Nanobody mutations against an Aneurinibacillus DUF1450 domain-containing protein

The nanobody covered a mostly helical surface of this Aneurinibacillus DUF1450 domain-containing protein, where alanines and phenylalanines lay among polar and charged side chains. All structures and outcomes here were computed, and binding was never measured.

Target: MSNKIKVEFCQNNVNRHASSQNALAFVKEHVPEDTVHLVEMKCGGICVACKMSPYALIDKKYVTSLDADEFFQRFKKELEKQTAAATARKAI

Starting nanobody: QVQLVESGGGLVQAGGSLRLSCAASGFTSPIIATYWYRQAPGKEREWVAAIYSKTGKTEYADSVKGRFTISRDNAKNTVYLQMNSLKPEDTAVYYCYVGSNREYWGQGTQVTVSA

Co-folded model of the target and the binder:
């Protein structure tokens, strides 16, 4: 099993919400490639979350906020939490 | 105090070129990336281009690939959008967006491309 954390972005959501775009940029620029499996998926059809707020999935945990700055802070905090937990599990 | 100052918009004939500038000042947190967005009348705002601050890597929307180039002058804290082979469909207000620990938006600059 891979120790990489799966992080998923919707392409439509990223294009619509600048804070989602900035979270994606953060992963690409500041997160080591061996810690994250980055997925940029297409979003088909109408999705309320996609239109109303930025979102991402971190190992299936849905991260979102109606406040763009809060979304980015929540995203970073959850990613740090998940990567720390994955590292701790491997060391045992 | 954070300031984003956009300039370079205007009226140009189809096939022409314009260069937009976004000068940034007052940031106390690291900039992750700088982006250009645009919004045409009656349409939703759309992403156009990005330049990443650490690596300098660039990305573009499909509709502008090969025509637009984003670049950065690190000494001046200024990001540029060179727009070549302009089409009437490129007519929009162009916004600079800087991603840091918060999002920051410029006031927008009008680009109008006449047939």
């Amino acid at each position: 099993m891979s120790n990489k954390i799966k992080v998923e972005f919707c392409q439509n959501n990223v294009n619509r919400h600048a804070s989602s775009q900035n979270a994606l940029a953060f992963v690409k620029e500041h997160v080591p490639e061996d810690t994250v499996h980055l997925v940029e998926m297409k979003c088909g059809g109408i999705c309320v979350a996609c239109k109303m707020s930025p979102y991402a999935l971190i190992d299936k945990k849905y991260v979102t906020s109606l406040d763009a700055d809060e979304f980015f802070q929540r995203f970073k905090k959850e990613l740090e939490k998940q990567t720390a937990a994955a590292t701790a599990r491997k060391a045992i | 105090q954070v300031q984003l100052v956009e300039s370079g918009g205007g009226l140009v004939q189809a096939g022409g070129s314009l260069r937009l500038s976004c000068a940034a000042s007052g940031f106390t947190s690291p900039i992750i990336a700088t982006y250009w967005y645009r919004q045409a009348p009656g349409k939703e705002r759309e992403w156009v281009a990005a330049i990443y601050s650490k690596t300098g890597k660039t990305e573009y929307a499909d509709s502008v690939k090969g025509r637009f180039t984003i670049s950065r002058d690190n000494a001046k804290n200024t990001v540029y959008l060179q727009m070549n082979s302009l089409k009437p469909e490129d007519t929009a207000v162009y916004y600079c967006y800087v991603g840091s620990n918060r999002e920051y938006w410029g006031q927008g600059t009008q680009v109008t491309v006449s047939a």

Numbering runs sequentially along each chain, without an antibody scheme. Each mutant was built on and compared with the current lead, initially the starting nanobody.

1. T55S/E103Q changed Thr55 in CDR2, which packed against and hydrogen-bonded to target Glu29, and Glu103 in CDR3, which touched target Ala68 and bonded through its backbone to Asp69. Predicted affinity rose, and this became the current lead. Ser55 kept the hydrogen bonding without the packing, and Gln103 kept its predecessor's contacts. Removing a negative charge beside Asp69 may have helped, although binder Arg102 lost its salt bridge to that residue and neither mutation was tested alone.

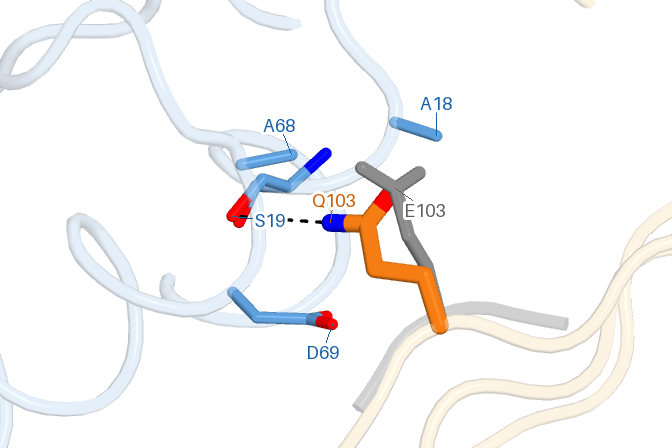
E103Q near target Ala18, Ser19, Ala68 and Asp69, with the old side chain gray, the new one orange and the target blue. The close-ups each come from a single predicted structure, whose polar contacts are dashed; the text follows the consensus of the predictions, so the two can differ.

2. G99L/S100T altered CDR3, where Gly99 grazed target Asn22 and the Ser100 backbone hydrogen-bonded to it. The modelled interaction became far weaker, with no reliable pose. Leucine may have been too bulky, or the loop may have needed glycine's flexibility.

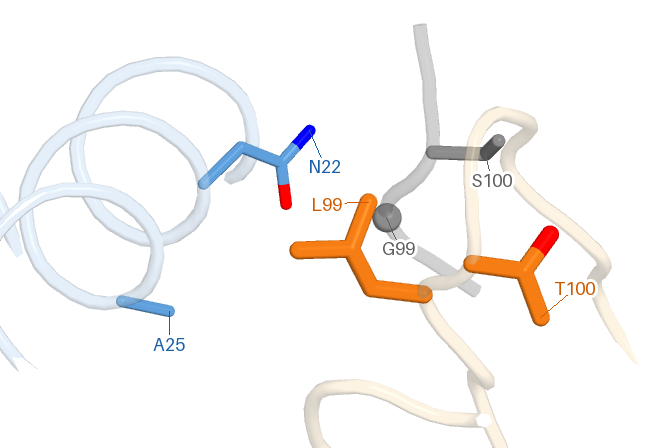
G99L/S100T beside target Asn22 and Ala25.

3. Y52W replaced the CDR2 tyrosine lying against target Ala25, Lys28 and Glu29. Predicted affinity fell sharply. The nanobody could not be placed with confidence, suggesting that the larger indole did not fit where tyrosine had.

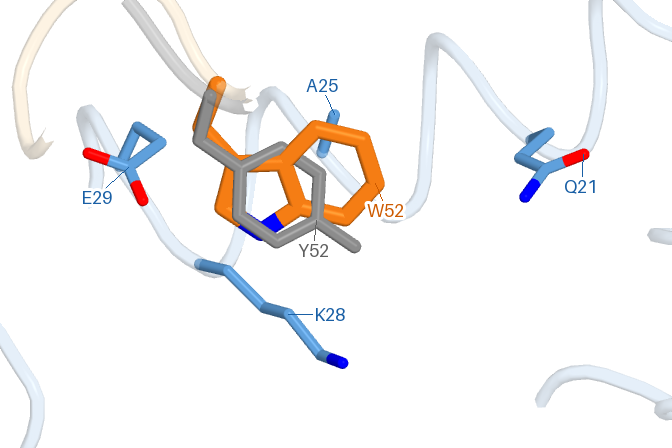
Y52W with target Gln21, Ala25, Lys28 and Glu29.

4. S55L/G99L put leucines in place of Ser55, a hydrogen-bonding partner of target Glu29, and Gly99, at the edge of target Asn22. The result was a much weaker modelled interaction and no dependable pose. Leucine lacks serine's hydroxyl, but G99L, shared with mutant 2, could have been responsible by itself.

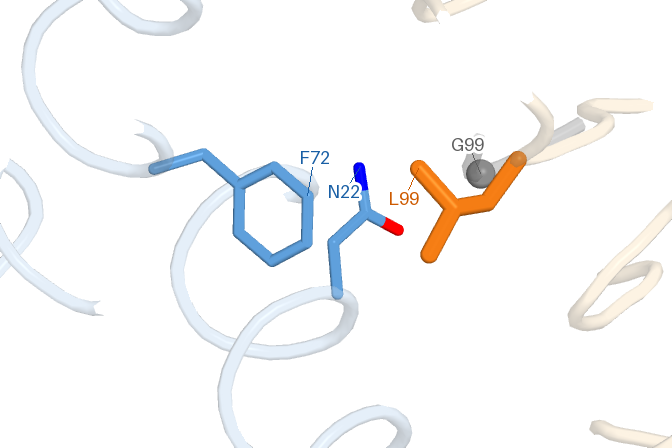
G99L near target Asn22 and Phe72.

5. Y35S/G99S changed Gly99 again, along with Tyr35 in CDR1, which rested on target Gln21 and hydrogen-bonded to its backbone. Predicted affinity was far lower, and no convincing complex emerged. Serine may have left a cavity at 35 or restricted the loop at 99.

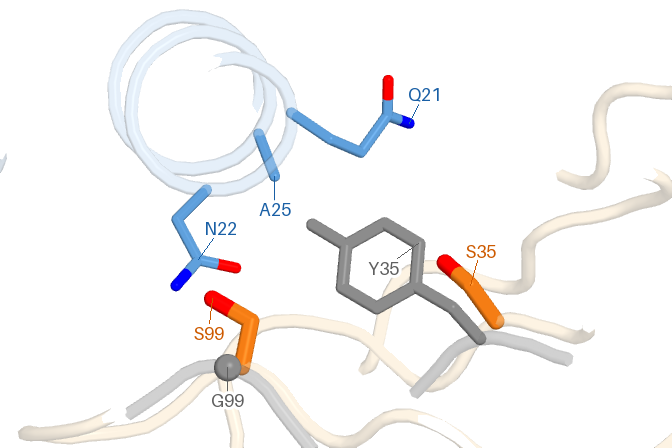
Y35S/G99S with target Gln21, Asn22 and Ala25.

6. K57R exchanged a CDR2 lysine that had no consistent contact with the target. The modelled interaction was essentially unchanged, and the mutation was not kept. Arg57 also stayed clear of the target, which probably explains the indifference. Elsewhere, binder Arg102 regained its salt bridge to target Asp69, while binder Lys54 lost its backbone bond to Glu29.

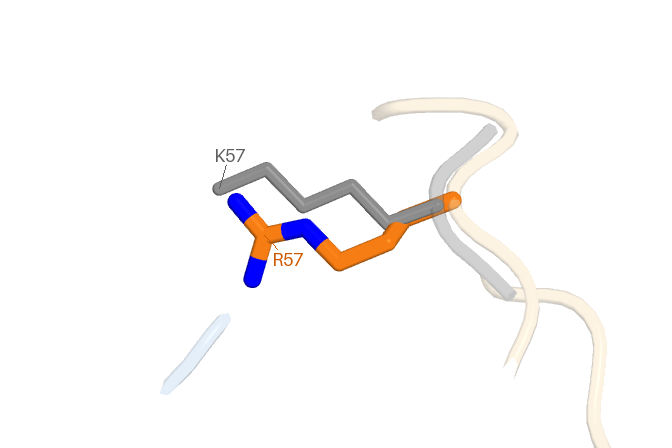
K57R, with no target residue close enough to draw.

7. Y97M/Q103Y involved two CDR3 residues: Tyr97 packed on target Ala18 and bonded to its backbone, while Gln103 met target Ala68 and Asp69. Predicted affinity held about level, so the current lead stayed. Met97 kept only the packing, and Tyr103 lay against target Ala18 and Ser19 and hydrogen-bonded to Asp69. These gains may have offset the losses, which included the bond from binder Asn101 to target Lys76.

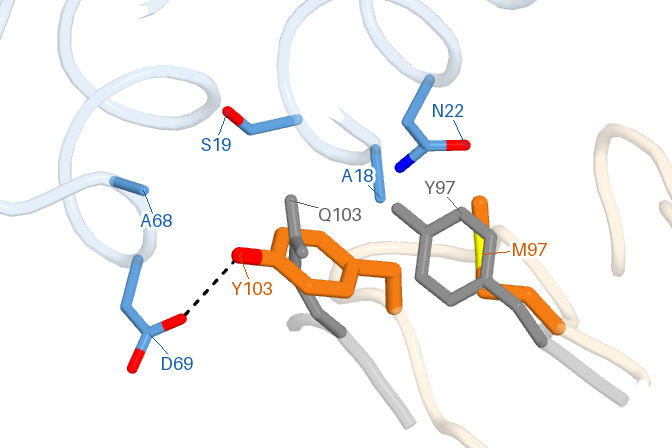
Y97M/Q103Y with target Ala18, Ser19, Asn22, Ala68 and Asp69.

8. Y52H put a smaller ring where Tyr52 covered target Ala25, Lys28 and Glu29. The modelled interaction weakened greatly, leaving no trustworthy pose. Taken with Y52W, this suggested that the site needed tyrosine's particular size and shape, and that aromatic character was not enough.

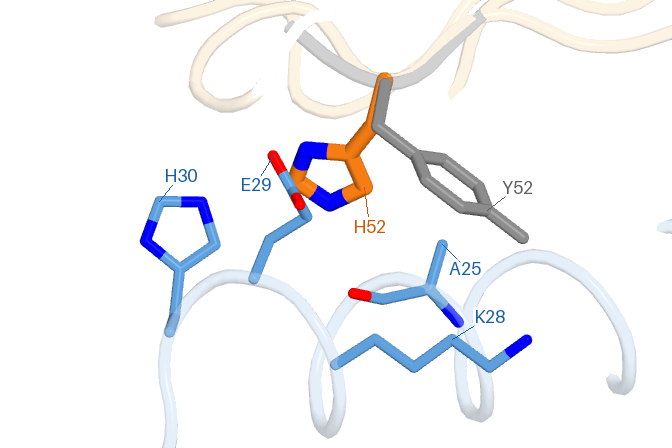
Y52H laid onto the earlier design's pose, with target Ala25, Lys28, Glu29 and His30.

9. Y52H/Q103P combined that histidine with proline in place of Gln103, whose backbone bonded to target Asp69. Predicted affinity dropped steeply, and the pose was uncertain. Proline has no backbone NH to donate, but Y52H alone had been enough for such a loss, so little could be learned about position 103.

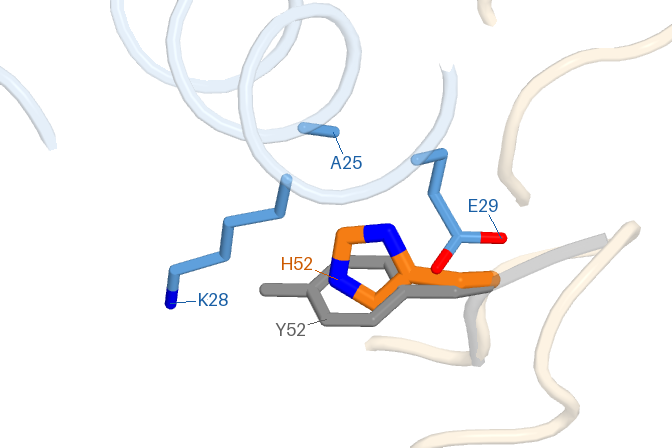
Y52H laid onto the earlier design's pose, beside target Ala25, Lys28 and Glu29.

10. Y35L/S100T replaced Tyr35, which sat on target Gln21, and Ser100, whose backbone bonded to target Asn22. The modelled interaction got stronger, making this the current lead. Leu35 packed on target Ala18 and Gln21, and Thr100 preserved the backbone bond. Binder Ile32 traded target His30 for Asn22, binder Tyr37 gained a bond to the target Val14 backbone, and the Arg102 salt bridge returned, though binder Tyr97 lost its bond to Ala18. A compact hydrophobe at 35 may have let the surfaces settle together, but the credit belonged to the pair. The tolerance of Thr100 also pointed to G99L as the trouble in mutant 2.

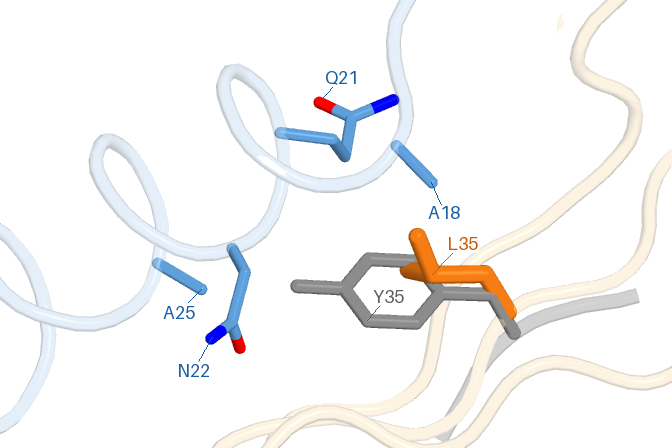
Y35L among target Ala18, Gln21, Asn22 and Ala25.

11. S55N/N101L changed Ser55, bonded to target Glu29, and Asn101 in CDR3, whose backbone bonded to target Gln73. Predicted affinity was lower, and the mutant was dropped. Asn55 and Leu101 maintained those bonds, with Leu101 also packing on target Lys76, while binder Lys54 lost touch with target His30. The contacts did not clearly explain the decline.

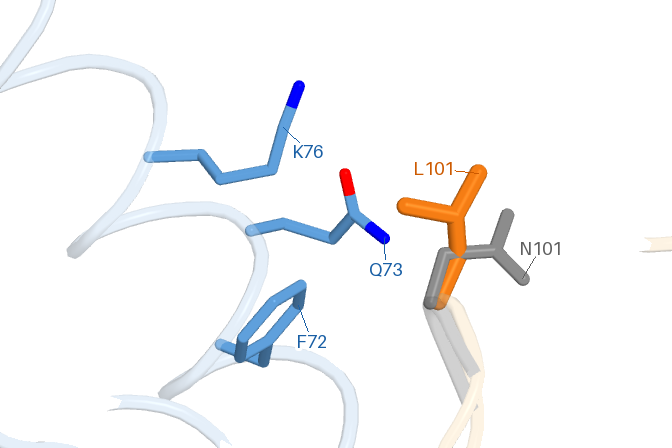
N101L with target Phe72, Gln73 and Lys76.

12. S53G removed a CDR2 side chain that only brushed target Glu29. Predicted affinity improved, and this mutant took over as the current lead. Gly53 made no more contact than serine had, but framework Glu44 gained a salt bridge to target Lys51 and binder Gln103 moved off target Ser19. Glycine perhaps eased the CDR2 turn. The salt bridge alone was a doubtful explanation, since mutant 11 had it too.

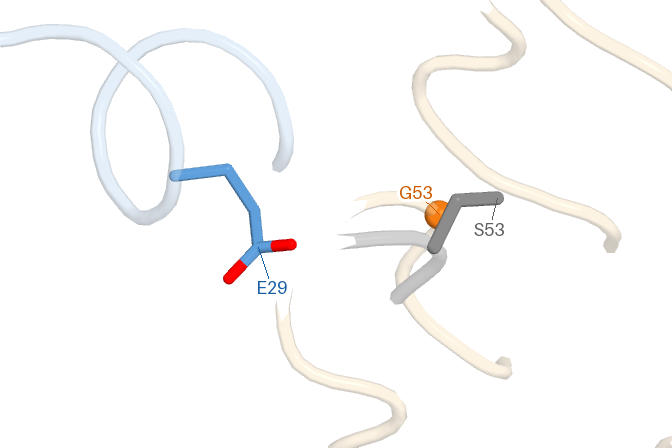
S53G next to target Glu29.

13. A33T enlarged a CDR1 alanine in light contact with target Asn22 and Ala25. A large drop in predicted affinity followed, with no well-defined pose. There was probably too little room against the helix for a branched side chain.

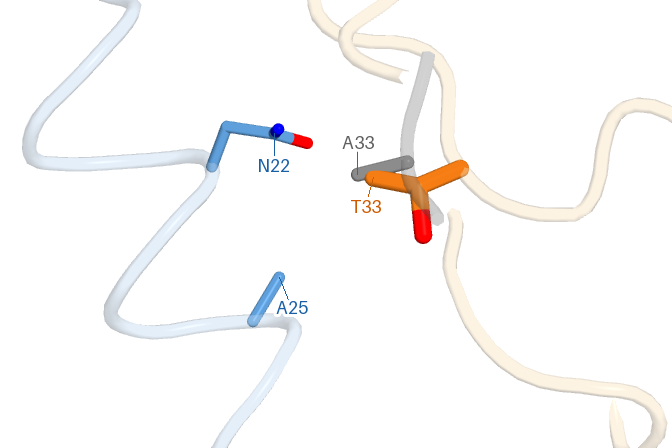
A33T laid onto the earlier design's pose, facing target Asn22 and Ala25.

14. I32V/K57R shortened Ile32 in CDR1, which packed on target Asn22, Ala25, Phe26 and Phe72, and swapped the non-contacting Lys57. The modelled interaction barely changed, and neither mutation was adopted. Val32 no longer reached Phe72, and Arg57 approached the similarly charged target Lys28, apparently at little net cost.

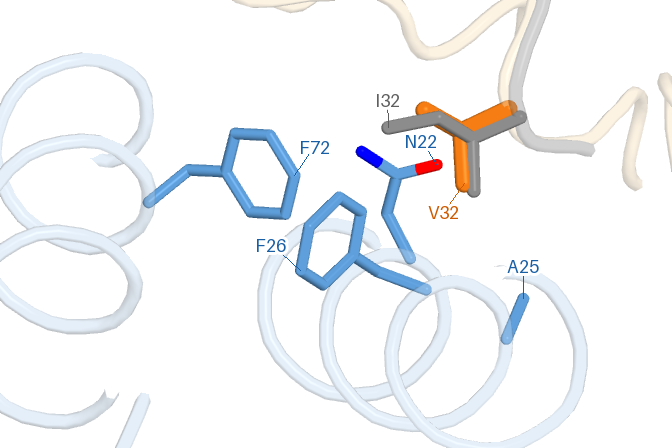
I32V with target Asn22, Ala25, Phe26 and Phe72.

15. I32V/N101D paired the same shortening with a change to Asn101, then hydrogen-bonded to target Gln73 and Lys76. Predicted affinity stayed about the same, and the current lead was retained. Val32 again lost Phe72, while Asp101 kept only the backbone bond to Gln73 and formed no salt bridge with Lys76. The lost contacts seemed dispensable.

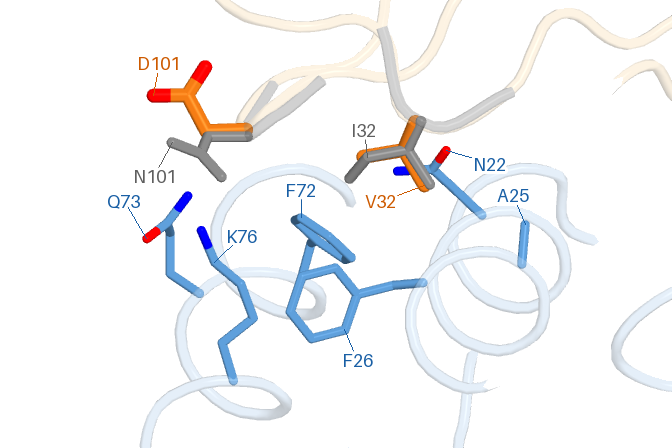
I32V/N101D with target Asn22, Ala25, Phe26, Phe72, Gln73 and Lys76.

16. S55R/T100W introduced large side chains at Ser55, bonded to target Glu29, and Thr100, bonded through its backbone to target Asn22. The modelled interaction was much weaker, and no credible pose was found. Either residue could have crowded the interface, despite arginine's complementary charge to Glu29.

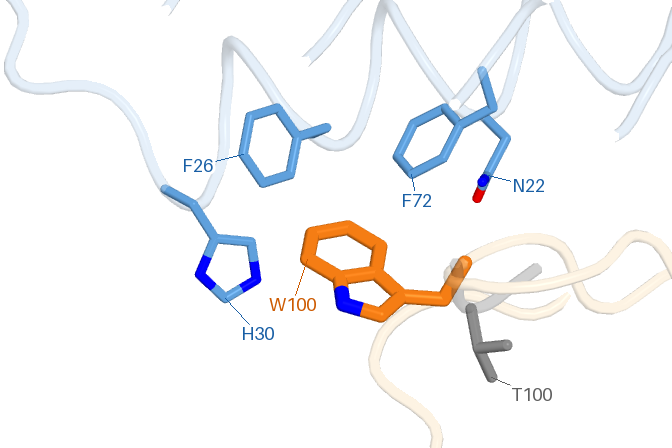
T100W laid onto the earlier design's pose, near target Asn22, Phe26, His30 and Phe72.

17. Y52K/T100I replaced Tyr52, which by then hydrogen-bonded to target Lys28 as well as packing on the helix, and Thr100 beside target Asn22. Predicted affinity fell a long way, with the placement unresolved. Losing the tyrosine was the likely cause, given the earlier results at 52, though Ile100 may have contributed.

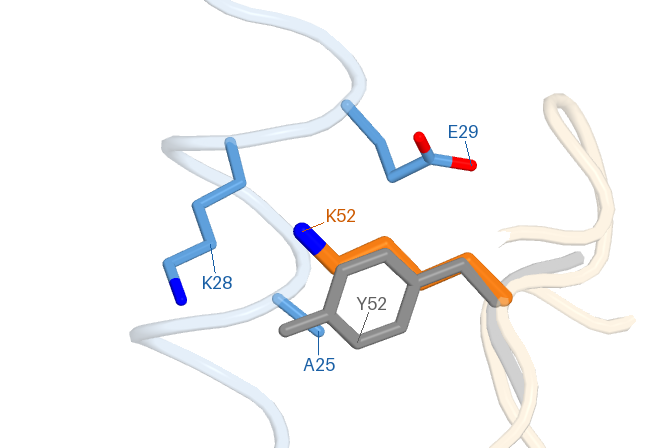
Y52K laid onto the earlier design's pose, with target Ala25, Lys28 and Glu29.

The best design was mutant 12, carrying Y35L/S53G/T55S/S100T/E103Q. Its predicted affinity was far higher than that of the starting nanobody, with moderate confidence in the modelled interface.

Final nanobody: QVQLVESGGGLVQAGGSLRLSCAASGFTSPIIATLWYRQAPGKEREWVAAIYGKSGKTEYADSVKGRFTISRDNAKNTVYLQMNSLKPEDTAVYYCYVGTNRQYWGQGTQVTVSA

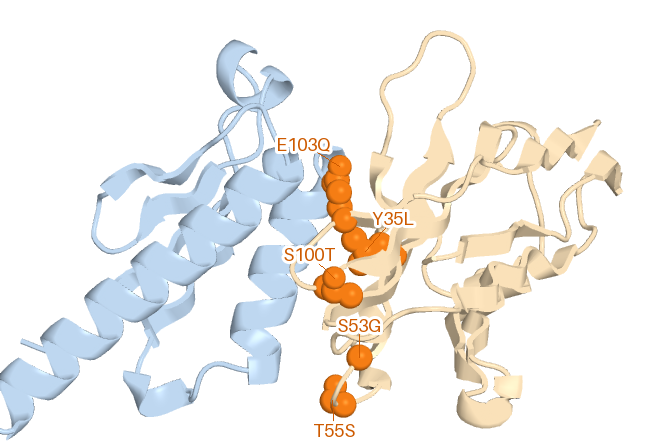
The final complex, with the target pale blue, the binder pale orange and side chains that differ from the start as orange spheres.

For this target, the predictions favor a close fit along the helical stretch from Ala18 to Glu29. On the binder, that means tyrosine at 52 against target Ala25, Lys28 and Glu29, isoleucine or valine at 32 against Phe26, and leucine at 35 over Ala18 and Gln21. They also favor small residues nearby: Ala33, Gly53, Gly99, serine at 55 to bond with target Glu29, and threonine at 100 with its backbone bonded to target Asn22.

Around this core, the preferred model has binder Glu44 paired with target Arg16 and Lys51, Glu59 with Lys28, and Arg102 with Asp69, beside a neutral residue at 103. Binder Tyr37, Trp47 and Trp105 add packing around target Ala18 and Gln21, although these framework residues were never varied. The predictions argue most clearly against replacing Tyr52 or enlarging Ala33. Replacing Gly99 or adding large side chains at 55 or 100 also looks risky, though that evidence came only from paired mutations.